# A nanobody against a tetracycline repressor-like domain

A lysine on one of the target's helices stood out at this site, because the starting nanobody hydrogen-bonded to both its side chain and its backbone. The target was a tetracycline repressor-like C-terminal domain-containing protein from Actinomycetes. All structures and outcomes here were computed rather than measured.

Target sequence: MPRREEPSRGILDPVAKMLRLPFGTPEFIDRIVTGGVNQVGRRTLRMLITTWDAAGGGPFAASALASTGMAKTAETVQSMFIGPVFGPLLKMLGADKVALRASLCASQLVGLGIMRYGIRSEPLHSMPVDALVDAIGPTMQRYLVGDITGDGRRPTQAARGWSSRPT

Starting nanobody: QVQLVESGGGLVQAGGSLRLSCAASGFTFSNYAIRWYRQAPGKEREWVAAILGGTGAAYYADSVKGRFTISRDNAKNTVYLQMNSLKPEDTAVYYCNVIELWGELDSDEYWGQGTQVTVSA

Here is the predicted structure of the unmutated complex.
Amino acid sequence: MPRREEPSRGILDPVAKMLRLPFGTPEFIDRIVTGGVNQVGRRTLRMLITTWDAAGGGPFAASALASTGMAKTAETVQSMFIGPVFGPLLKMLGADKVALRASLCASQLVGLGIMRYGIRSEPLHSMPVDALVDAIGPTMQRYLVGDITGDGRRPTQAARGWSSRPT
Amino acid sequence: QVQLVESGGGLVQAGGSLRLSCAASGFTFSNYAIRWYRQAPGKEREWVAAILGGTGAAYYADSVKGRFTISRDNAKNTVYLQMNSLKPEDTAVYYCNVIELWGELDSDEYWGQGTQVTVSA
């Protein structure tokens, strides 16, 4: 029997559609790293927020949260970003502690997504993208390539060796 | 068993060229990145270039962009680093490295033994 065309409607369609965007692909990794290591945190955050704003909140839209629950939505988004996005990105950058850094990055995005789009908490709901990137971008940068243990360990090799910094 | 064999290092005058090879066996490239690192005496090991095994997309450190080209030959399971316009600052031991990108976050990675590149003034 031929299979029926899959229905395009469903309460989880926005989440599934967002997770099938080219975020876990070689092309997405290329777009993030092309701007250089010094901007990787800001670039990643800007691309995600801009995409989610245009998609009406994406996986965190209030209708998606009402049907599937905040915890399940957060778990799904986090696991789809840790392995498919942040893992490969951190490995390309030569980062240490890949699992921890990926989890920290995902936690920041899930927290922001729930507050801005699901709960619609001010000021995060109405904050302009540029302001969010200015406020949170340095934290993402630190998670990706900075010192996250507080024991004075040197930053990842990619962060220091990538940016042939002039004196 | 994954095995990496580097070759092509040597002594060259500034402005010259070398091509490094990293012959790999024991895996298929599609889910892996192949990376070149280098370590100069007294310095930390630094990333130089990477190529996605599946697509062949390549990425470079700013210090080598425009001078170095990473490429692959899937039929030979070999990755190349073409190094042009070499400078004394490029003097280092160059290491080939392979890591699985879309798998466990703490995936095993494999290192070659390194090949010396020396660039004389």

Numbering runs sequentially along each chain and follows no antibody scheme. The lysine was target K91, approached by the binder's CDR1 and CDR3, while its neighbor M92 faced CDR2. Each candidate was made by changing the best design so far and was compared with it.

## CDR2 and CDR3 around the target's prolines

The first candidate carried L52→F in CDR2, where the leucine lay against target P26 and M92. The change was predicted to strengthen the interface and was kept. Phenylalanine touched the same residues, perhaps covering their nonpolar surfaces more fully. Elsewhere, binder T55 left target P26, and binder W102 lost its hydrogen bond to the backbone of target G24.

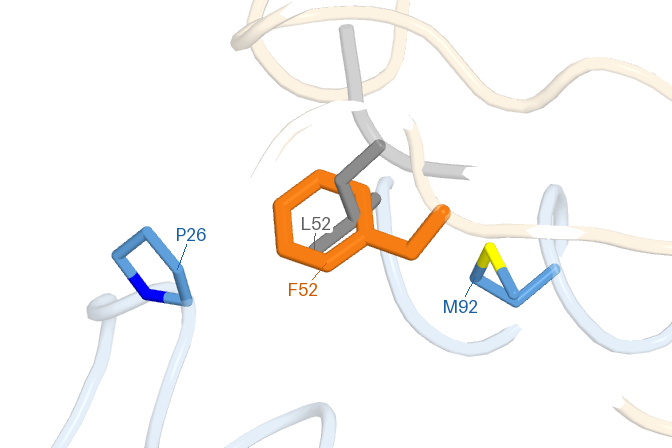
L52→F beside target P26 and M92, with the old side chain in gray, the new one in orange and target residues in blue. Only one of the repeated predictions is pictured each time, with dashes for its possible hydrogen bonds; the text follows the consensus of the predictions, so the two can differ.

W102→L replaced a CDR3 tryptophan that rested on target P26, I29, P84 and P88 and hydrogen-bonded to the P84 backbone. In this binder, the change hindered predicted binding and was dropped. The complex could not be modelled reliably. Leucine is smaller and lacks the indole NH, which may have mattered in this particular sequence.

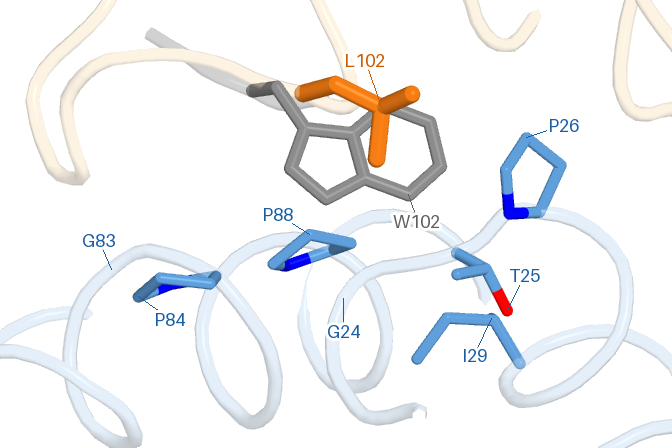
W102→L near target P26, I29, P84 and P88.

I51→L/L101→E combined a CDR2 position that only grazed target M92 with a CDR3 leucine that lay across target P88, K91 and M92 and made a backbone hydrogen bond to K91. Computationally, this candidate bound far less favorably, and its placement was uncertain. Burying a carboxylate against proline and methionine was a plausible cost, although the two changes were not separated.

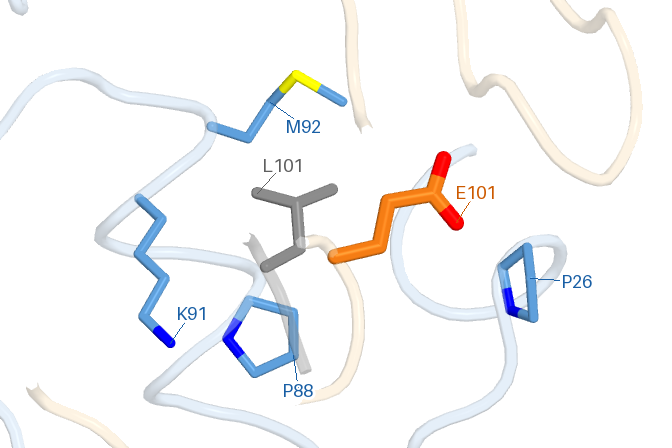
L101→E among target P26, P88, K91 and M92.

## CDR3 and the edge of CDR2

L105→T altered a CDR3 leucine seated on a nonpolar patch formed by target I82, V98 and A99. Following this change, predicted binding was reduced, and no dependable arrangement emerged. Threonine probably suited the patch poorly because its hydroxyl would give up water without finding a good partner.

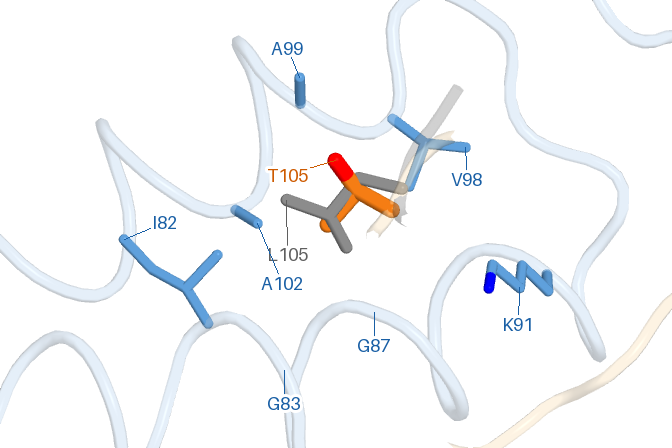
L105→T facing target I82, V98 and A99.

In A57→S/I99→T/G103→M, the CDR2 alanine had just reached target D30. In CDR3, the isoleucine had leaned on target K91 and the glycine had brushed it. There was reason to expect much weaker binding from this set, and the model could not place the binder with confidence. Less nonpolar cover for the lysine's stem or less freedom in the loop could each have contributed.

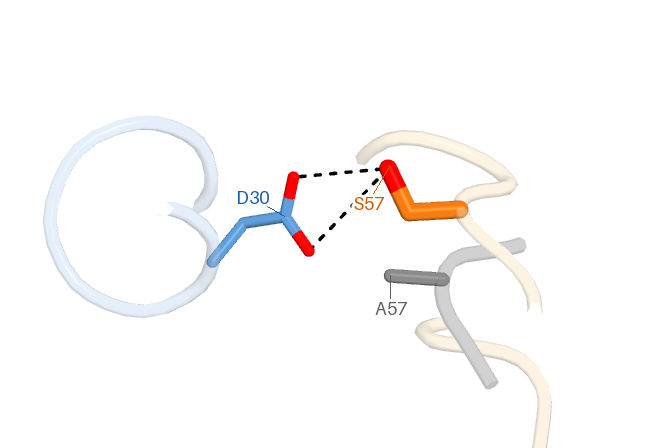
A57→S next to target D30.

Y59→H/I99→H/G103→A changed the same CDR3 positions beside target K91, along with a CDR2 tyrosine that hydrogen-bonded to target D30 and contacted V33, T34 and M92. The modelled complex formed far less readily, with no trustworthy geometry. This candidate and the previous one both replaced binder I99 and G103, which cast suspicion on those positions without isolating either.

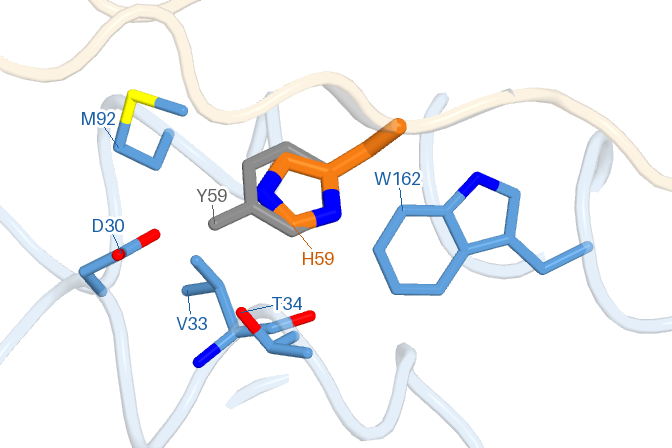
Y59→H near target D30, V33, T34 and M92, with the variant laid onto the earlier design's pose.

Y59→I/W102→L/E104→G took away the tyrosine at target D30, V33, T34 and M92, the tryptophan at target P26, I29, P84 and P88, and a CDR3 glutamate whose backbone bonded to target K91. The predicted interface became much stronger, and all three changes were carried forward.

Binder I59 kept target V33 and M92 and reached the loop residues G36 and V37. Binder L102 touched only P88, and G104 preserved the backbone bond to K91. The framework engaged differently too, with W47 meeting target V37 and L93 and D62 hydrogen-bonding to target N38. Meanwhile, binder L101 lost its backbone bond to K91 and L105 left V98.

Smaller side chains may have let the nanobody settle closer to the target loop, but no single change could take the credit. Since W102→L had fared worse alone, its effect either depended on its companions or was outweighed by them.

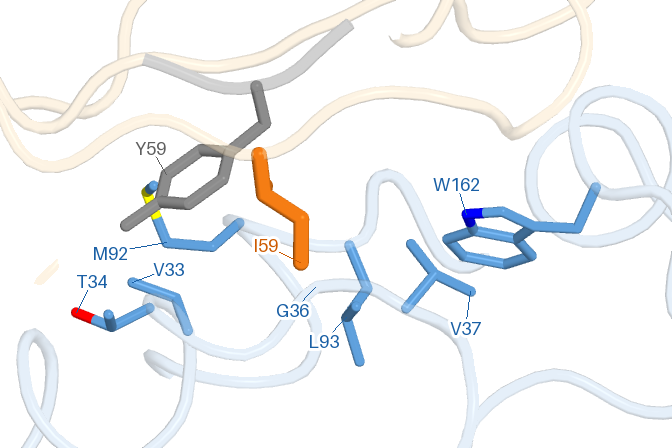
Y59→I among target V33, G36, V37 and M92.

## Around K91 and the neighboring nonpolar patch

A33→V/I51→L/L105→A enlarged a CDR1 residue and reshaped a CDR2 residue, both at the fringe of target M92, and shortened the leucine on target I82 and A99. The combination greatly hindered predicted binding and left the orientation unresolved. Alanine may have left the patch underfilled, though either other change could have disturbed the nanobody's own packing.

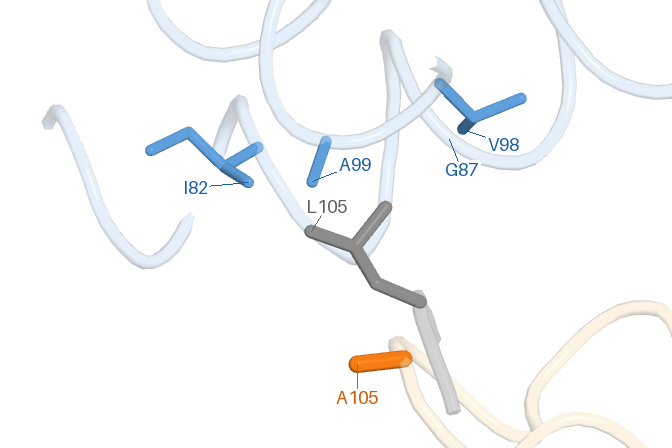
L105→A opposite target I82, V98 and A99, with the variant laid onto the earlier design's pose.

R35→T/E100→G/S107→Y changed residues that all hydrogen-bonded to target K91. R35 in CDR1 reached the lysine's backbone, while in CDR3, E100 used its own backbone and S107 its side chain. The computed binding was far less favorable, and no convincing complex was found. Disturbing so much of this polar network at once was the likely cause.

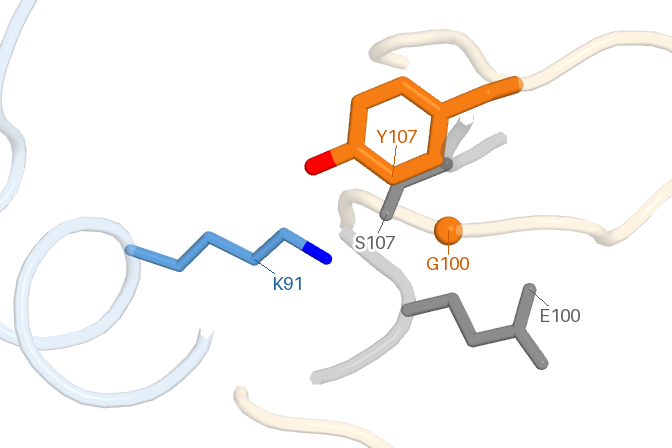
S107→Y and E100→G around target K91, with the variant laid onto the earlier design's pose.

E100→R reversed the charge of the glutamate whose backbone bonded to target K91. Predicted binding fell sharply, and the binder's position became uncertain. The contacts did not explain this, since arginine has the same backbone. The glutamate may have supported the loop's shape or offset nearby positive charge.

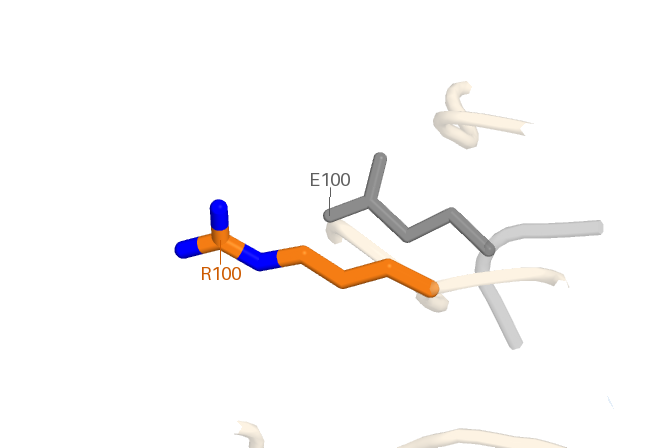
E100→R, with no target residue close enough to be drawn.

L105→V trimmed the leucine lying on target I82 and A99. There was reason to expect neither stronger nor weaker binding, and leucine stayed. Valine touched both residues and V98 as well. It is nearly the same shape as threonine, so the earlier loss probably reflected polarity more than size, although the two were tried in different backgrounds.

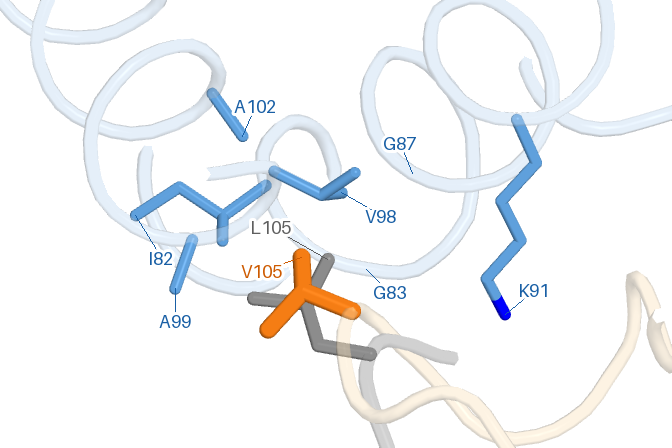
L105→V facing target I82, V98 and A99.

A50→F/E100→L/S107→G put a large ring in place of the CDR2 alanine against target M92 and again replaced the CDR3 glutamate and serine that bonded to target K91. This candidate was predicted to associate far less readily and could not be docked reliably. Crowding at M92, loss of the serine hydroxyl and loss of the glutamate were all possible reasons.

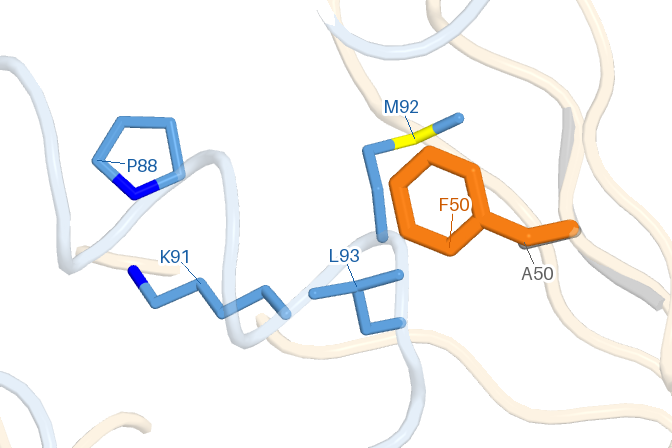
A50→F near target P88, K91, M92 and L93, with the variant laid onto the earlier design's pose.

## The M92 surface and the K91 backbone

F52→W/T55→E/E100→W changed the phenylalanine on target P26 and M92, a CDR2 threonine that now touched and hydrogen-bonded to target D30, and the glutamate at target K91. The predicted interface became much weaker, with no well-defined binding mode. A glutamate beside D30 would invite repulsion, but the added bulk and another loss of binder E100 were also suspects.

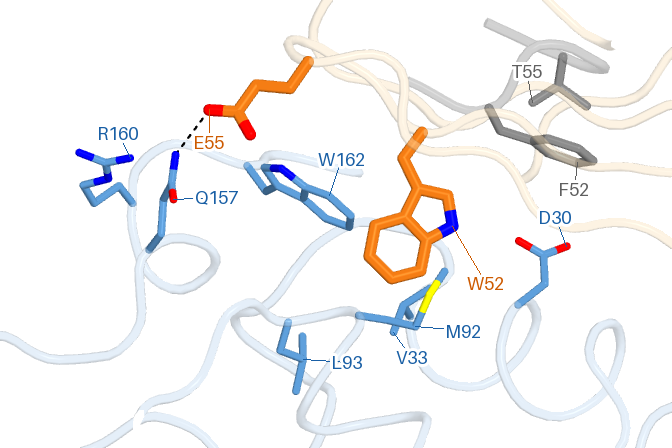
F52→W and T55→E, shown with target D30, V33 and M92.

L101→I moved the branch point of the side chain lying on target P88, K91 and M92. The change was neutral for predicted binding and was not kept. Isoleucine retained those contacts, while binder L102 slipped off P88. Nonpolar character seemed to matter more here than exact shape.

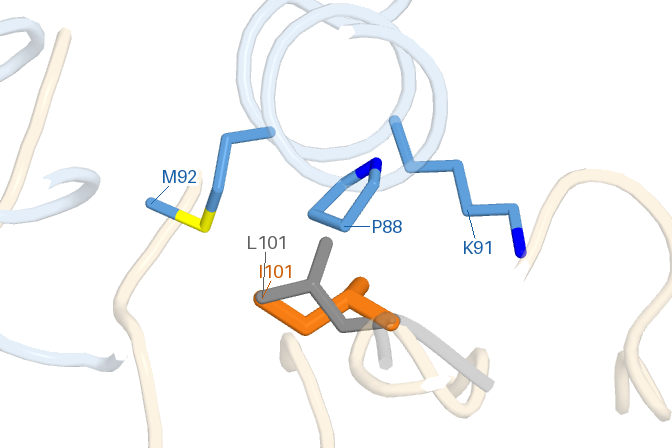
L101→I against target P88, K91 and M92.

R35→V removed the CDR1 arginine's hydrogen bond to the backbone of target K91. Computationally, the candidate bound much less favorably and had no secure placement. Valine is short and its side chain cannot donate a hydrogen bond, so it presumably left the lysine's carbonyl without that partner.

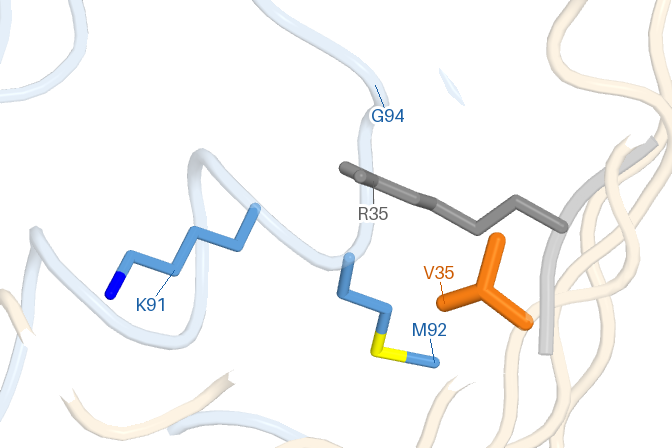
R35→V near target K91, M92 and G94.

R35→Y offered a long side chain with a hydroxyl in place of the same arginine at the target K91 backbone. Predicted binding was again greatly reduced, and the complex remained ill-defined. Being able to donate a hydrogen bond was apparently not enough. Arginine's flexible reach, its charge or both probably mattered.

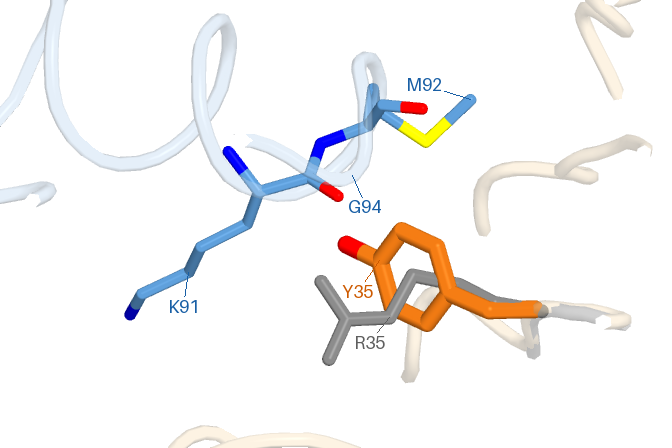
R35→Y near target K91, M92 and G94, with the variant laid onto the earlier design's pose.

F52→H/L101→F changed the ring on target P26 and M92 and the leucine on target P88, K91 and M92. The pair was expected to leave binding about the same, so the best design so far stood. Binder H52 kept only M92. F101 covered P88 and M92 and exchanged its packing against K91 for a backbone hydrogen bond, while binder L102 left P88. Both positions seemed tolerant, though opposing effects could have cancelled.

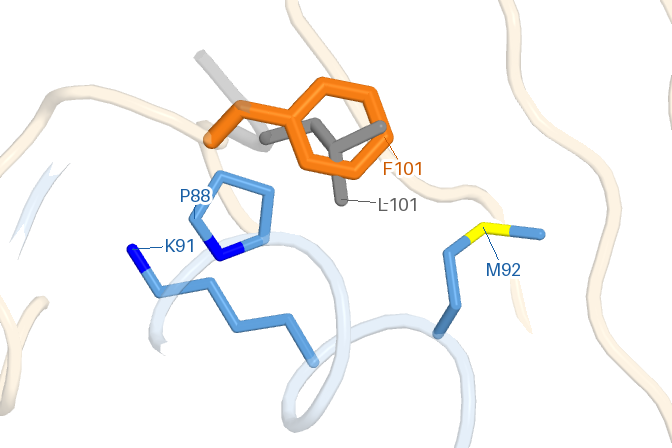
L101→F against target P88, K91 and M92.

F52→N/G104→T replaced the phenylalanine on target P26 and M92 and the glycine whose backbone bonded to target K91. The modelled candidate associated more readily, and both changes were kept. Binder N52 touched only M92, and T104 retained the backbone bond. Binder L101 traded its packing against K91 for a backbone hydrogen bond, L105 regained target V98, and L102 left P88.

Threonine may have steadied CDR3 by restricting its backbone, but neither change was tried alone. Despite phenylalanine's early gain, this background evidently did not need a ring at position 52.

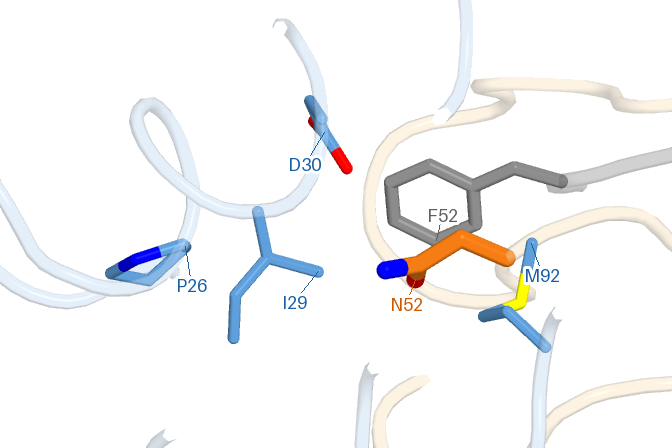
F52→N near target P26, I29, D30 and M92.

## The complex as a whole

That candidate was the best overall. It differed from the start by L52→N/Y59→I/W102→L/E104→T, was predicted to bind far better, and had a confidently modelled interface.

Final nanobody: QVQLVESGGGLVQAGGSLRLSCAASGFTFSNYAIRWYRQAPGKEREWVAAINGGTGAAIYADSVKGRFTISRDNAKNTVYLQMNSLKPEDTAVYYCNVIELLGTLDSDEYWGQGTQVTVSA

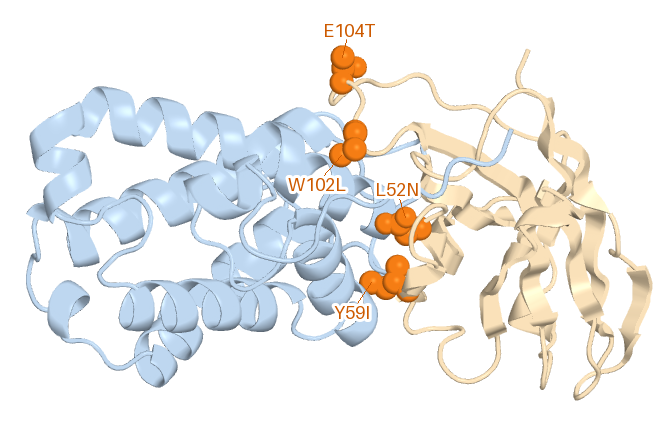
The whole final complex, with the target in pale blue, the binder in pale orange and side chains that differ from the start as orange spheres.

The predictions favored a binder that surrounded target K91, with R35 reaching its backbone, S107 and the main chain at 100, 101 and 104 hydrogen-bonding to it, and I99 lying alongside. Arginine at 35 and glutamate at 100 were worth preserving, as every candidate lacking either fared much worse. The evidence for I99, G103 and S107 came only from combined changes.

Around that center, the predictions favored nonpolar side chains: leucine, isoleucine or possibly phenylalanine at binder 101 over target P88 and M92, and leucine or valine at 105 on target I82, V98 and A99. The best design also had a small A50 against target M92, I59 and W47 at target V37, and polar T55 and D62 bonding to target D30 and N38. Positions 52 and 104 accepted varied side chains, and tryptophan at 102 was dispensable only in combination with other changes.

The clearest things to avoid were valine or tyrosine at binder 35, arginine at 100 and threonine at 105. More tentatively, the predictions disfavored acidic side chains at 55 or 101 and bulk at 50.